The target is a DUF2164 domain-containing protein.

Target sequence: MPACTPLDMRFTGESMAIELDKDVRDRAIASLQRYFTENLEEPIGNLQAGALLHFFVEEVGPAIYNLAIADAQSSLHARVAELDIDCHQAPFGYWKKTPVRKR

Starting minibinder sequence: SNMSPRERRQAQSTTRFAIGQTDKVFEAFVDHARAGLLSERQREVTLALLERVYEKLEAFARAAESPALVARARASKRELERELREAS

Modelled complex:
């Protein structure tokens, strides 16, 4: 039986083909160029900034995505643990409704 | 090489930036691993990504004609791999 899971599609690289909107891409390139000019004192060209952006999106992007998923999983796990505490009922409480002290 | 001195400086500057930022991304994975927040499978996938990404960074450092940046990329990879493996 074929399993239709999003993970299988992501493993084949289909979810890795996220394309930045042109406006977002242009702003990122301008931001990189500004950073190099102002903070590194080494102006870079539009093509160099584009190549750098491409590297981060295509090569480092999967790692950033996986880190975000790990964060989301951790947050969800913590909330599930809180539910167990908040919703826990003491077992075997039937015989303890009328307390009887032993000596 | 065919690069002008300016082109070489720019290639080295972009490569240095890329290594530094990539280091921070994988340092965050090390922090997660140390906190017990990565499964064994997630750690294995992270190690595979680390290998591929730093292979690219080393290639960029070679193209930028910087033995120092090659050495830095290799050192970062070794240290991050060690830390990820030890954080189980």
């Amino acid at each position: 039986m074929p399993a239709c899971t999003p993970l299988d599609m992501r493993f084949t690289g289909e979810s890795m083909a996220i394309e930045l909107d042109k406006d977002v891409r242009d702003r990122a390139i301008a931001s990189l160029q500004r950073y190099f000019t102002e903070n590194l004192e080494e102006p870079i060209g539009n093509l160099q900034a584009g190549a750098l952006l491409h590297f981060f999106v295509e090569e480092v992007g999967p790692a950033i995505y996986n880190l975000a998923i790990a964060d989301a999983q951790s947050s969800l796990h913590a909330r599930v643990a809180e539910l167990d505490i908040d919703c826990h009922q003491a077992p075997f409480g039937y015989w303890k409704k009328t307390p009887v002290r032993k000596r | 090489s065919n690069m002008s001195p300016r082109e070489r400086r720019q290639a080295q500057s972009t490569t240095r930036f890329a290594i530094g930022q990539t280091d921070k991304v994988f340092e965050a994975f090390v922090d997660h691993a140390r906190a017990g927040l990565l499964s064994e499978r997630q750690r294995e996938v992270t190690l595979a990504l680390l290998e591929r990404v730093y292979e690219k960074l080393e290639a960029f450092a070679r193209a930028a004609e910087s033995p120092a940046l090659v050495a830095r990329a290799r050192a970062s990879k070794r240290e991050l791999e060690r830390e990820l493996r030890e954080a189980s």

Every structure and outcome here comes from computed predictions, and none has been measured.

Q: In which direction do you predict the binder changes A18->M/T22->A shift affinity for the target?

A: Downward; predicted affinity drops sharply. In the binder's first helix, A18 rests against target F55, while T22 grazes target F55, F56 and V60. The mutant has no reliable modelled pose. Methionine may fit poorly where a lone methyl group sat, but the two changes cannot be separated. The starting design remains the current lead.

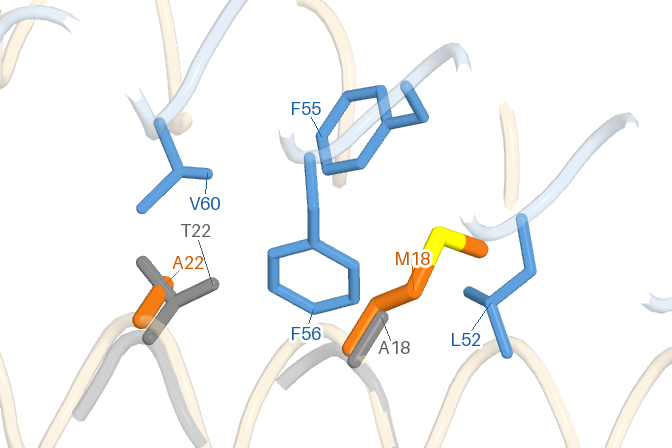
A18->M/T22->A near target L52, F55, F56 and V60, with old side chains in gray, new ones in orange and target residues in blue. Throughout, dashed lines are the polar contacts of just the one model drawn; some don't hold up in repeat predictions, and the text doesn't count them.

Q: Can I order A18->V/F60->M without expecting to lose binding?

A: No, binding is predicted to fall steeply. Binder A18 in the first helix and F60 in the second both lean on target F55, and the mutant cannot be placed with confidence. A branched side chain at 18 or the loss of a ring at 60 could each spoil that fit. Neither change is kept.

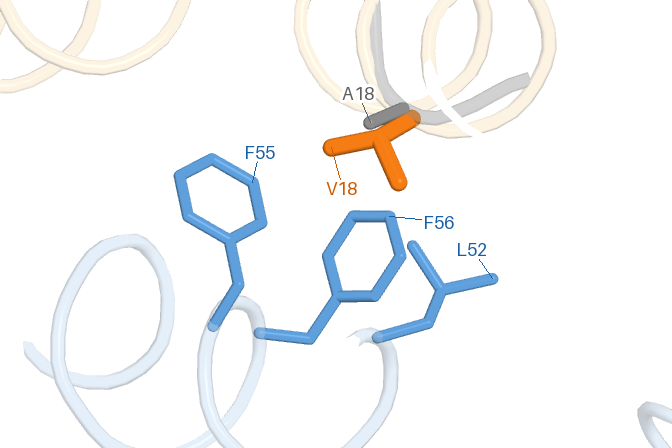
A18->V, with the mutant laid onto the earlier design's pose, beside target L52, F55 and F56.

Q: Would you kindly tell me whether R9->Y/F26->Y is a gain or a loss for binding?

A: A predicted loss, so the current lead stays. Both sites lie in the binder's first helix. Y9 still touches target E42 but lacks the charge for arginine's salt bridge, and Y26 meets target A63 as phenylalanine did. Binder S13 gains a hydrogen bond to target E42, while binder A28 leaves target L67. The missing salt bridge is a plausible cause, though it is not tested alone.

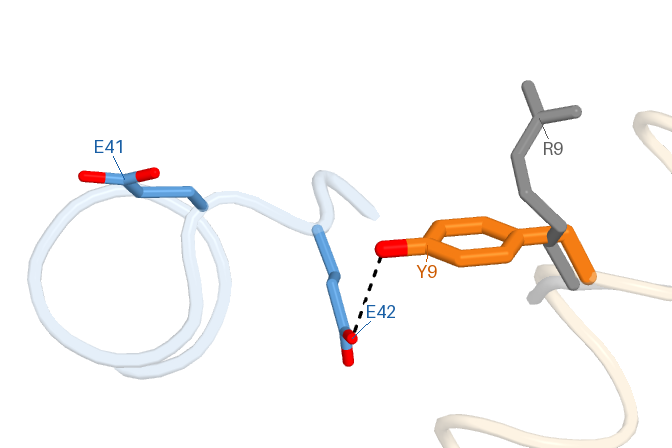
R9->Y beside target E41 and E42.

Q: Which way does A18->G move predicted affinity?

A: Downward, by a large predicted margin, and it is dropped. The binder gives up the methyl group that lies against target F55, and no dependable pose emerges. This single change shows that position 18 matters in itself, perhaps because alanine both fills the space closely and supports the first helix better than glycine.

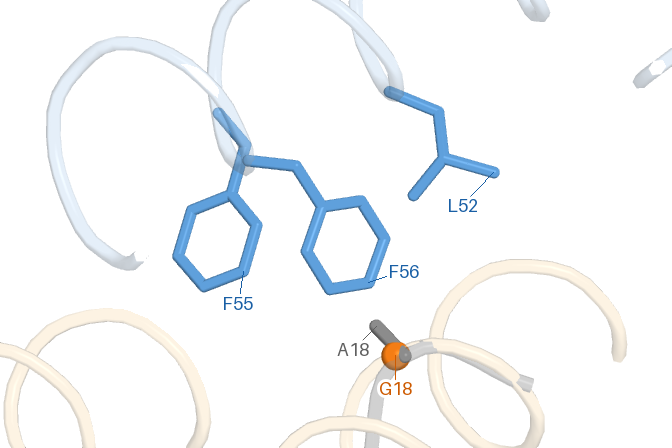
A18->G beside target L52, F55 and F56.

Q: Can I order L37->Y/K56->H without worrying about binding?

A: No, expect much weaker binding. In the current lead, binder loop residue L37 only brushes target S74, while K56 in the second helix lies against target E59. Histidine is shorter than lysine and mostly uncharged, so it may suit that glutamate less well. With paired changes and no trustworthy pose, this remains a guess. Both are set aside.

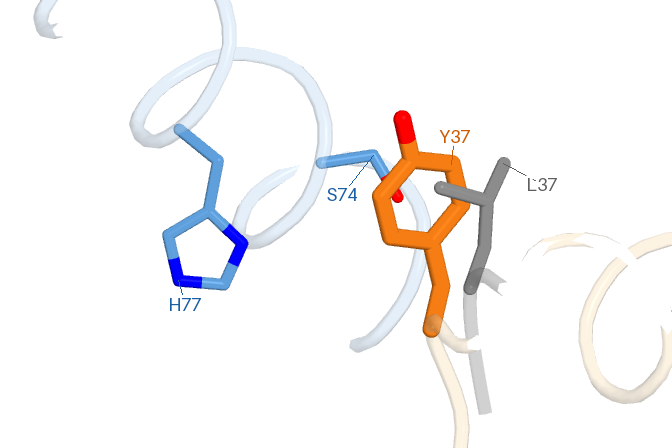
L37->Y beside target S74 and H77.

Q: In your view, is F17->Y/L49->V a gain or a loss?

A: A large loss in predicted binding, so neither is kept. Binder F17, in the first helix, nestles among target L32, Y35, F36, L52 and F56. Binder L49, in the second, covers target P62 and A63. The mutant's placement is uncertain. Burying a hydroxyl in a greasy pocket could be costly, as could shortening the leucine.

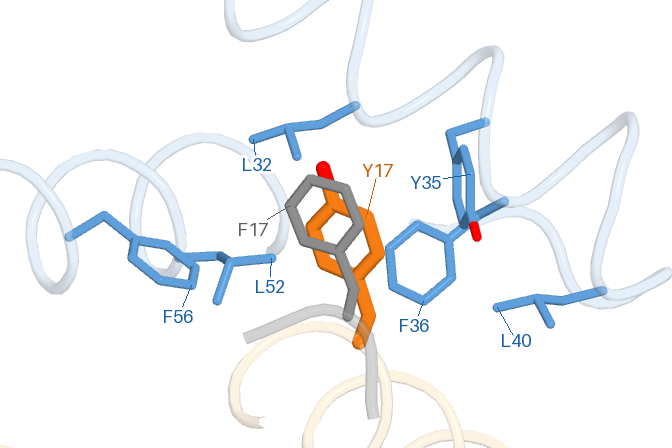
F17->Y among target L32, Y35, F36, L40, L52 and F56.

Q: In which direction should S13->D/V53->I shift affinity?

A: Downward; computed affinity falls a long way, and the current lead stands. Binder S13 in the first helix contacts target E42, and binder V53 in the second skims target F55, E59 and V60. No convincing pose is found for the mutant. Aspartate might repel target E42, or isoleucine might add bulk where there is little room.

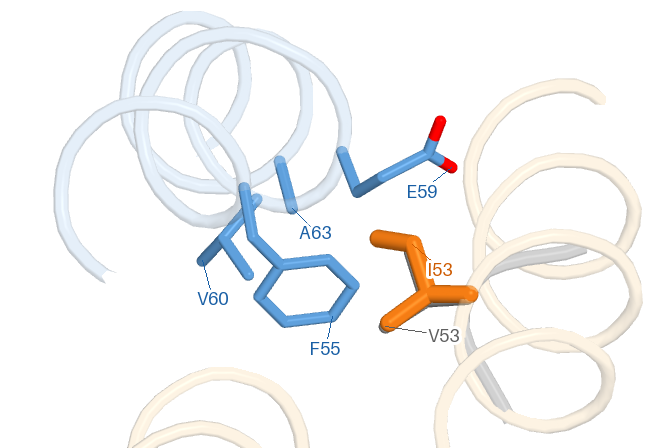
V53->I beside target F55, E59, V60 and A63.

Q: Can I order K56->A and expect to keep binding?

A: No, predicted binding drops heavily, and the change is discarded. Lysine on the binder's second helix lies along target E59; with alanine, the complex is no longer modelled reliably. Since nothing else changes, the lysine's reach or its positive charge probably matters beside this acidic residue.

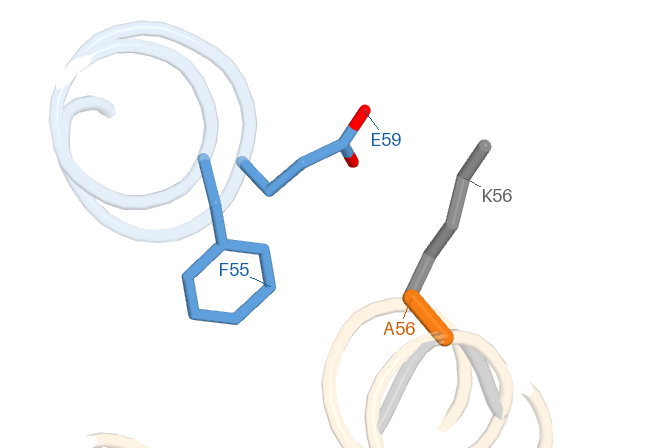
K56->A, with the mutant laid onto the earlier design's pose, beside target F55 and E59.

Q: Would you call L57->F/F60->Y a gain or a loss for binding?

A: A large predicted loss, leaving the current lead in place. Binder L57 and F60 both press on target F55 from the second helix, and the mutant has no settled pose. Each replacement is bigger, but an aromatic neighbour does not guarantee room for another ring or a partner for a hydroxyl. Either change could be responsible.

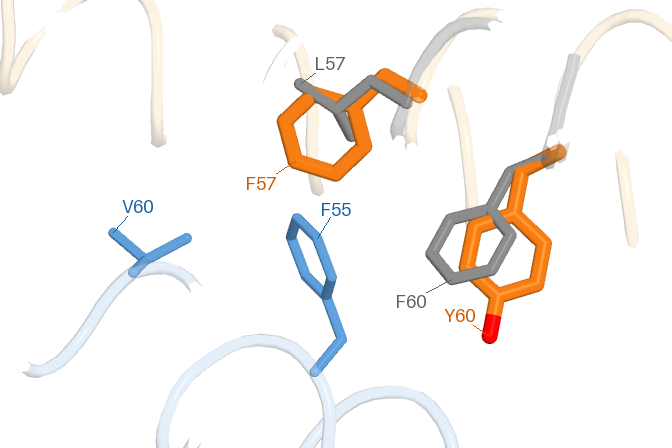
L57->F/F60->Y, with the mutant laid onto the earlier design's pose, beside target F55 and V60.

Q: Which way do you predict Q21->M/V53->A shifts affinity?

A: Upward; predicted affinity rises, and this mutant becomes the current lead. In the binder's first helix, M21 keeps glutamine's contact with target F56 but offers the ring a nonpolar side chain. In the second, A53 still grazes target F55 and E59 but no longer V60. Binder T22 now meets target V60 and binder R52 meets target E59, while binder A28 loses target L67. A greasier contact at 21 and less bulk at 53 may let the helices settle better, though neither earns the credit alone.

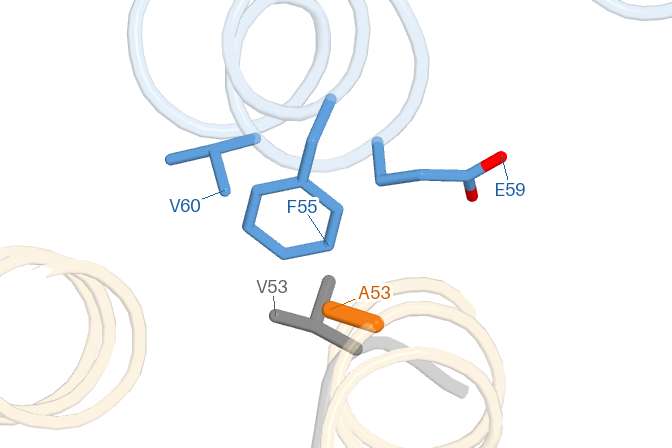
V53->A beside target F55, E59 and V60.

Q: Can I order H32->R without worrying about losing binding?

A: Yes, binding is predicted to improve, and R32 joins the current lead. Near the end of the binder's first helix, histidine rests on target L67 and hydrogen-bonds to target D71. Arginine keeps the leucine contact and forms a salt bridge with the aspartate. That charge pairing probably explains the gain.

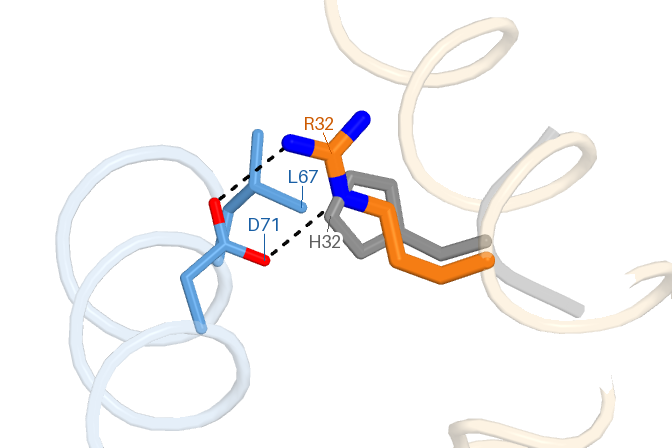
H32->R beside target L67 and D71.

Q: Would you kindly say whether F29->V/L37->G is a gain or a loss?

A: Seemingly neither; predicted binding is a wash, and the pair is not kept. Binder F29 in the first helix covers target A63, N66 and L67, whereas valine only brushes A63 and L67. Glycine in the binder's loop gives up a faint contact with target S74. Binder T14 also trades target F36 and I44 for L52. The contacts do not explain why these losses cost so little.

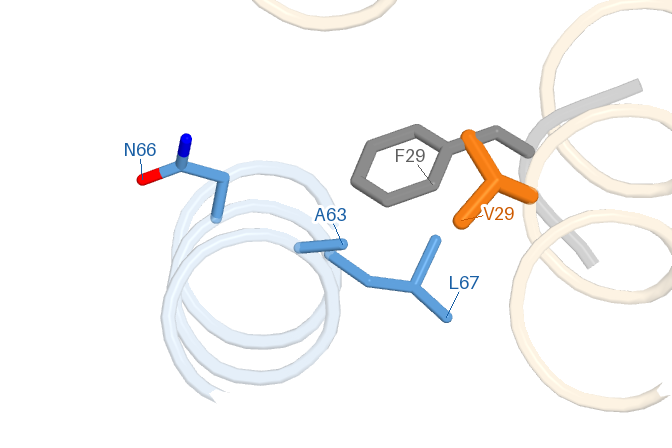
F29->V beside target A63, N66 and L67.

Q: In which direction does V25->I push predicted affinity?

A: Downward; modelled affinity falls sharply, so valine stays. Either side chain reaches target V60 and I64 from the binder's first helix, but the neighbours suffer: binder A18 loses target F56, binder T22 loses target V60, and binder F29 loses target N66. The extra methyl group may act as a wedge in an already snug spot.

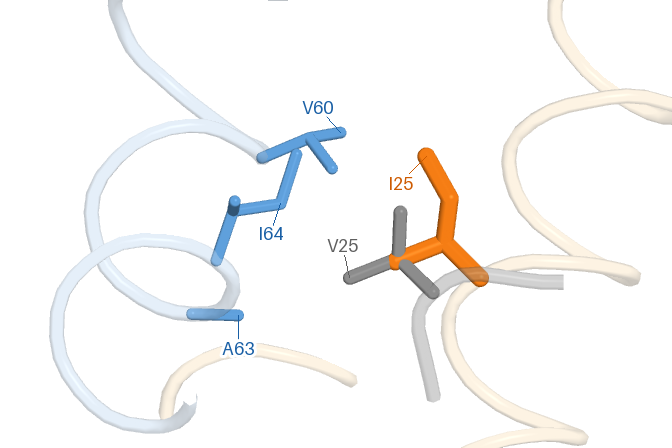
V25->I beside target V60, A63 and I64.

Q: Can I order L37->M without expecting weaker binding?

A: Yes, predicted binding holds about steady, though the current lead keeps leucine. From the binder's loop, methionine skims target D71 as well as the S74 that leucine brushes. Such light contact at the rim probably contributes little either way.

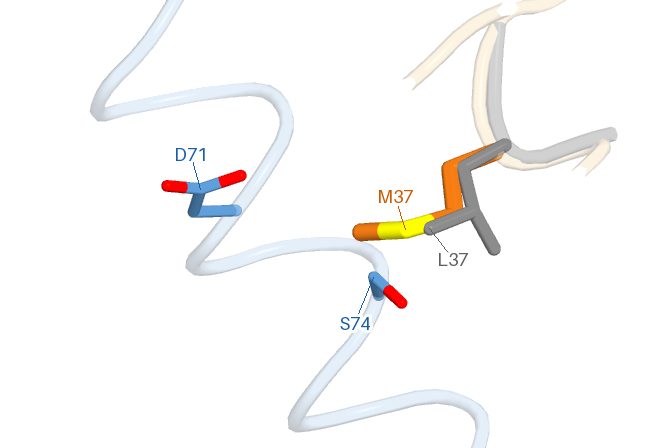
L37->M beside target D71 and S74.

Q: Is F60->W a gain or a loss for binding, in your view?

A: Neither, by prediction, and it is not carried forward. On the binder's second helix, tryptophan keeps target F55 and also reaches target A51 and L52. Meanwhile binder T14 swaps target F36 and I44 for L52, and binder A18 loses target F56. The larger ring's new contacts may be offset by those given up along the first helix.

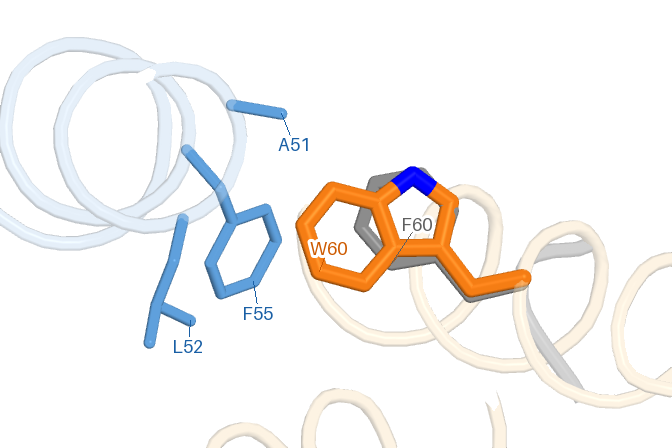
F60->W beside target A51, L52 and F55.

Q: Which way should R6->K/A18->K shift affinity?

A: Downward; predicted affinity is far lower, and both first-helix changes are dropped. Binder position 6 hardly reaches target E42 with either residue. Binder K18 contacts target L52 and F55, where alanine had F55 and F56. Binder T14, R52 and K56 lose their contacts with target I44, E59 and F55, respectively. A long, charged side chain in this hydrophobic patch is the likelier culprit, consistent with the earlier mutants at 18, although it is not isolated here.

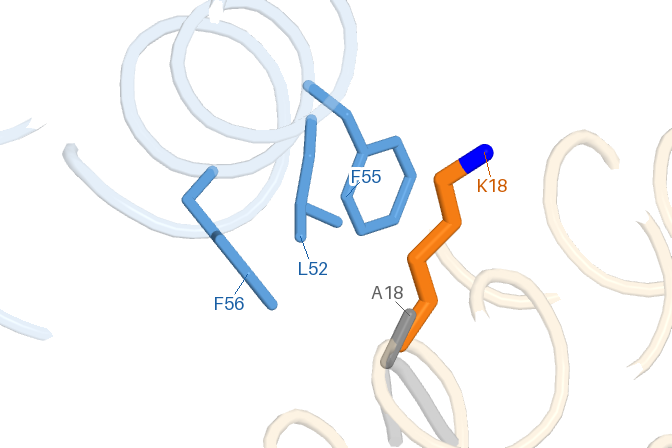
A18->K beside target L52, F55 and F56.

Q: Can I order T14->I/F29->H without worrying about binding?

A: Yes, binding is expected to improve, and both first-helix changes enter the current lead. Binder I14 keeps threonine's contacts with target F36 and I44 and adds Q48 and L52. Binder H29 still covers target A63, N66 and L67, and also hydrogen-bonds to the backbone of A63. Binder V25 picks up target A63 too. Fuller hydrophobic packing at 14, a ring that can hydrogen-bond at 29, or both could account for the gain.

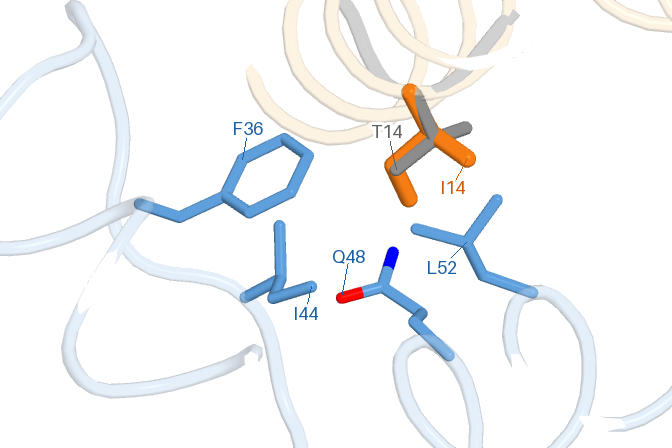
T14->I among target F36, I44, Q48 and L52.

Q: Would you judge A28->Q/L57->Q a gain or a loss?

A: A loss in predicted binding, so neither is kept. In the current lead, binder A28 in the first helix again touches target L67, and binder L57 in the second touches target F55. The glutamines retain those partners, but binder A18 loses target F55. Polar amides probably suit these oily surfaces less well, though the blame cannot be divided.

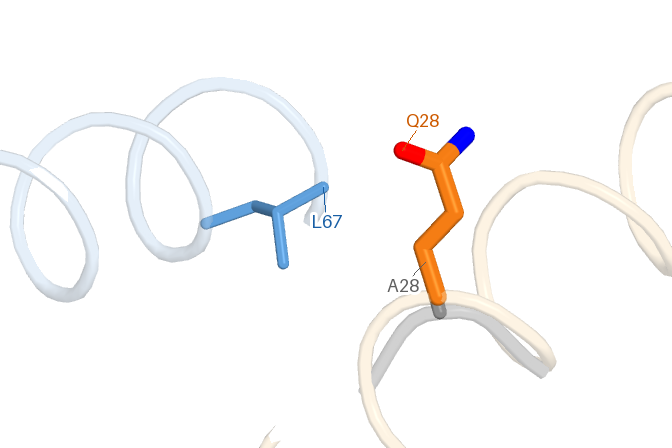
A28->Q beside target L67.

Q: In which direction do you predict R9->H/S13->V shifts affinity?

A: Neither direction; predicted affinity is about unchanged, and the current lead stays. In the binder's first helix, H9 replaces arginine's packing and salt bridge at target E42 with a hydrogen bond. Binder S13, which now only grazes target F36 and L40, becomes a valine that sits against both and against E42. Binder A18 loses target F56. Better packing at 13 may compensate for the lost charge pair.

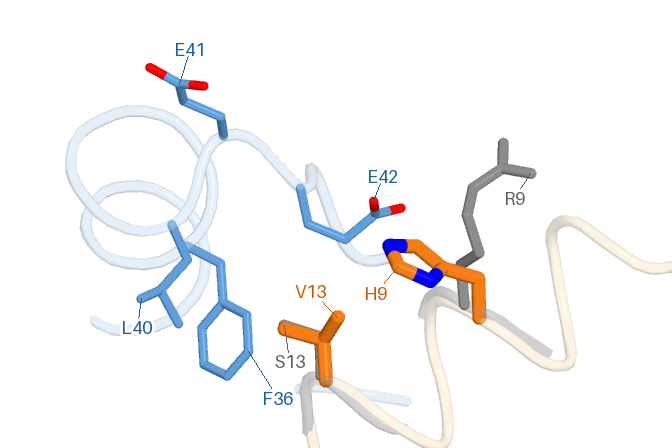
R9->H/S13->V beside target F36, L40, E41 and E42.

The best design overall carries T14->I/Q21->M/F29->H/H32->R/V53->A. It is predicted to bind far better than the starting design, and its interface is modelled with confidence.

Final sequence: SNMSPRERRQAQSITRFAIGMTDKVFEAHVDRARAGLLSERQREVTLALLERAYEKLEAFARAAESPALVARARASKRELERELREAS

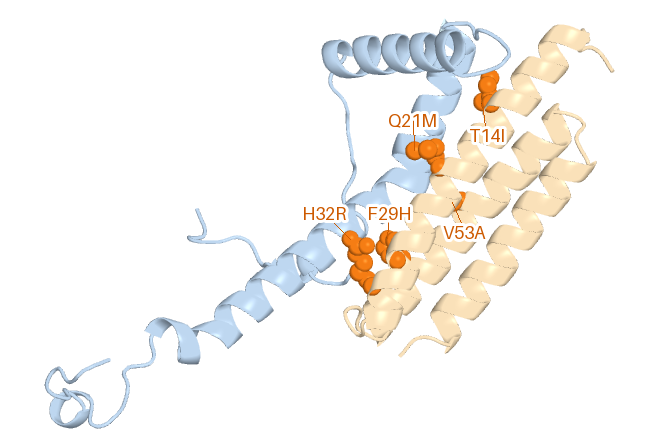
The whole final complex, with the target in pale blue, the binder in pale orange and the side chains that differ from the start as orange spheres.

The predictions favor a closely fitted, nonpolar stripe along the binder's first helix. Binder I14 and F17 occupy the patch around target F36 and L52, binder A18 and M21 meet target F56, and binder V25 fits against target V60, A63 and I64. Target F55 is flanked by binder A18 and, from the second helix, L57 and F60. The favored design also has a small residue at 53 and a hydrogen-bonding ring at 29, though these were favored only together with M21 and I14, respectively.

Around that core, the predictions favor long, positive side chains facing the target's acids: binder R6 and R9 at target E42, binder R52 and K56 at target E59, and binder R32 at target D71. Single changes support K56 and R32 most directly. There is some latitude at binder 37 and 60, where methionine and tryptophan, respectively, make little predicted difference.

The predictions argue against replacing binder A18 with anything smaller or larger, enlarging V25 or trimming K56. Less certainly, they discourage adding polar groups at binder 17, 28 and 57, which face hydrophobic parts of the target.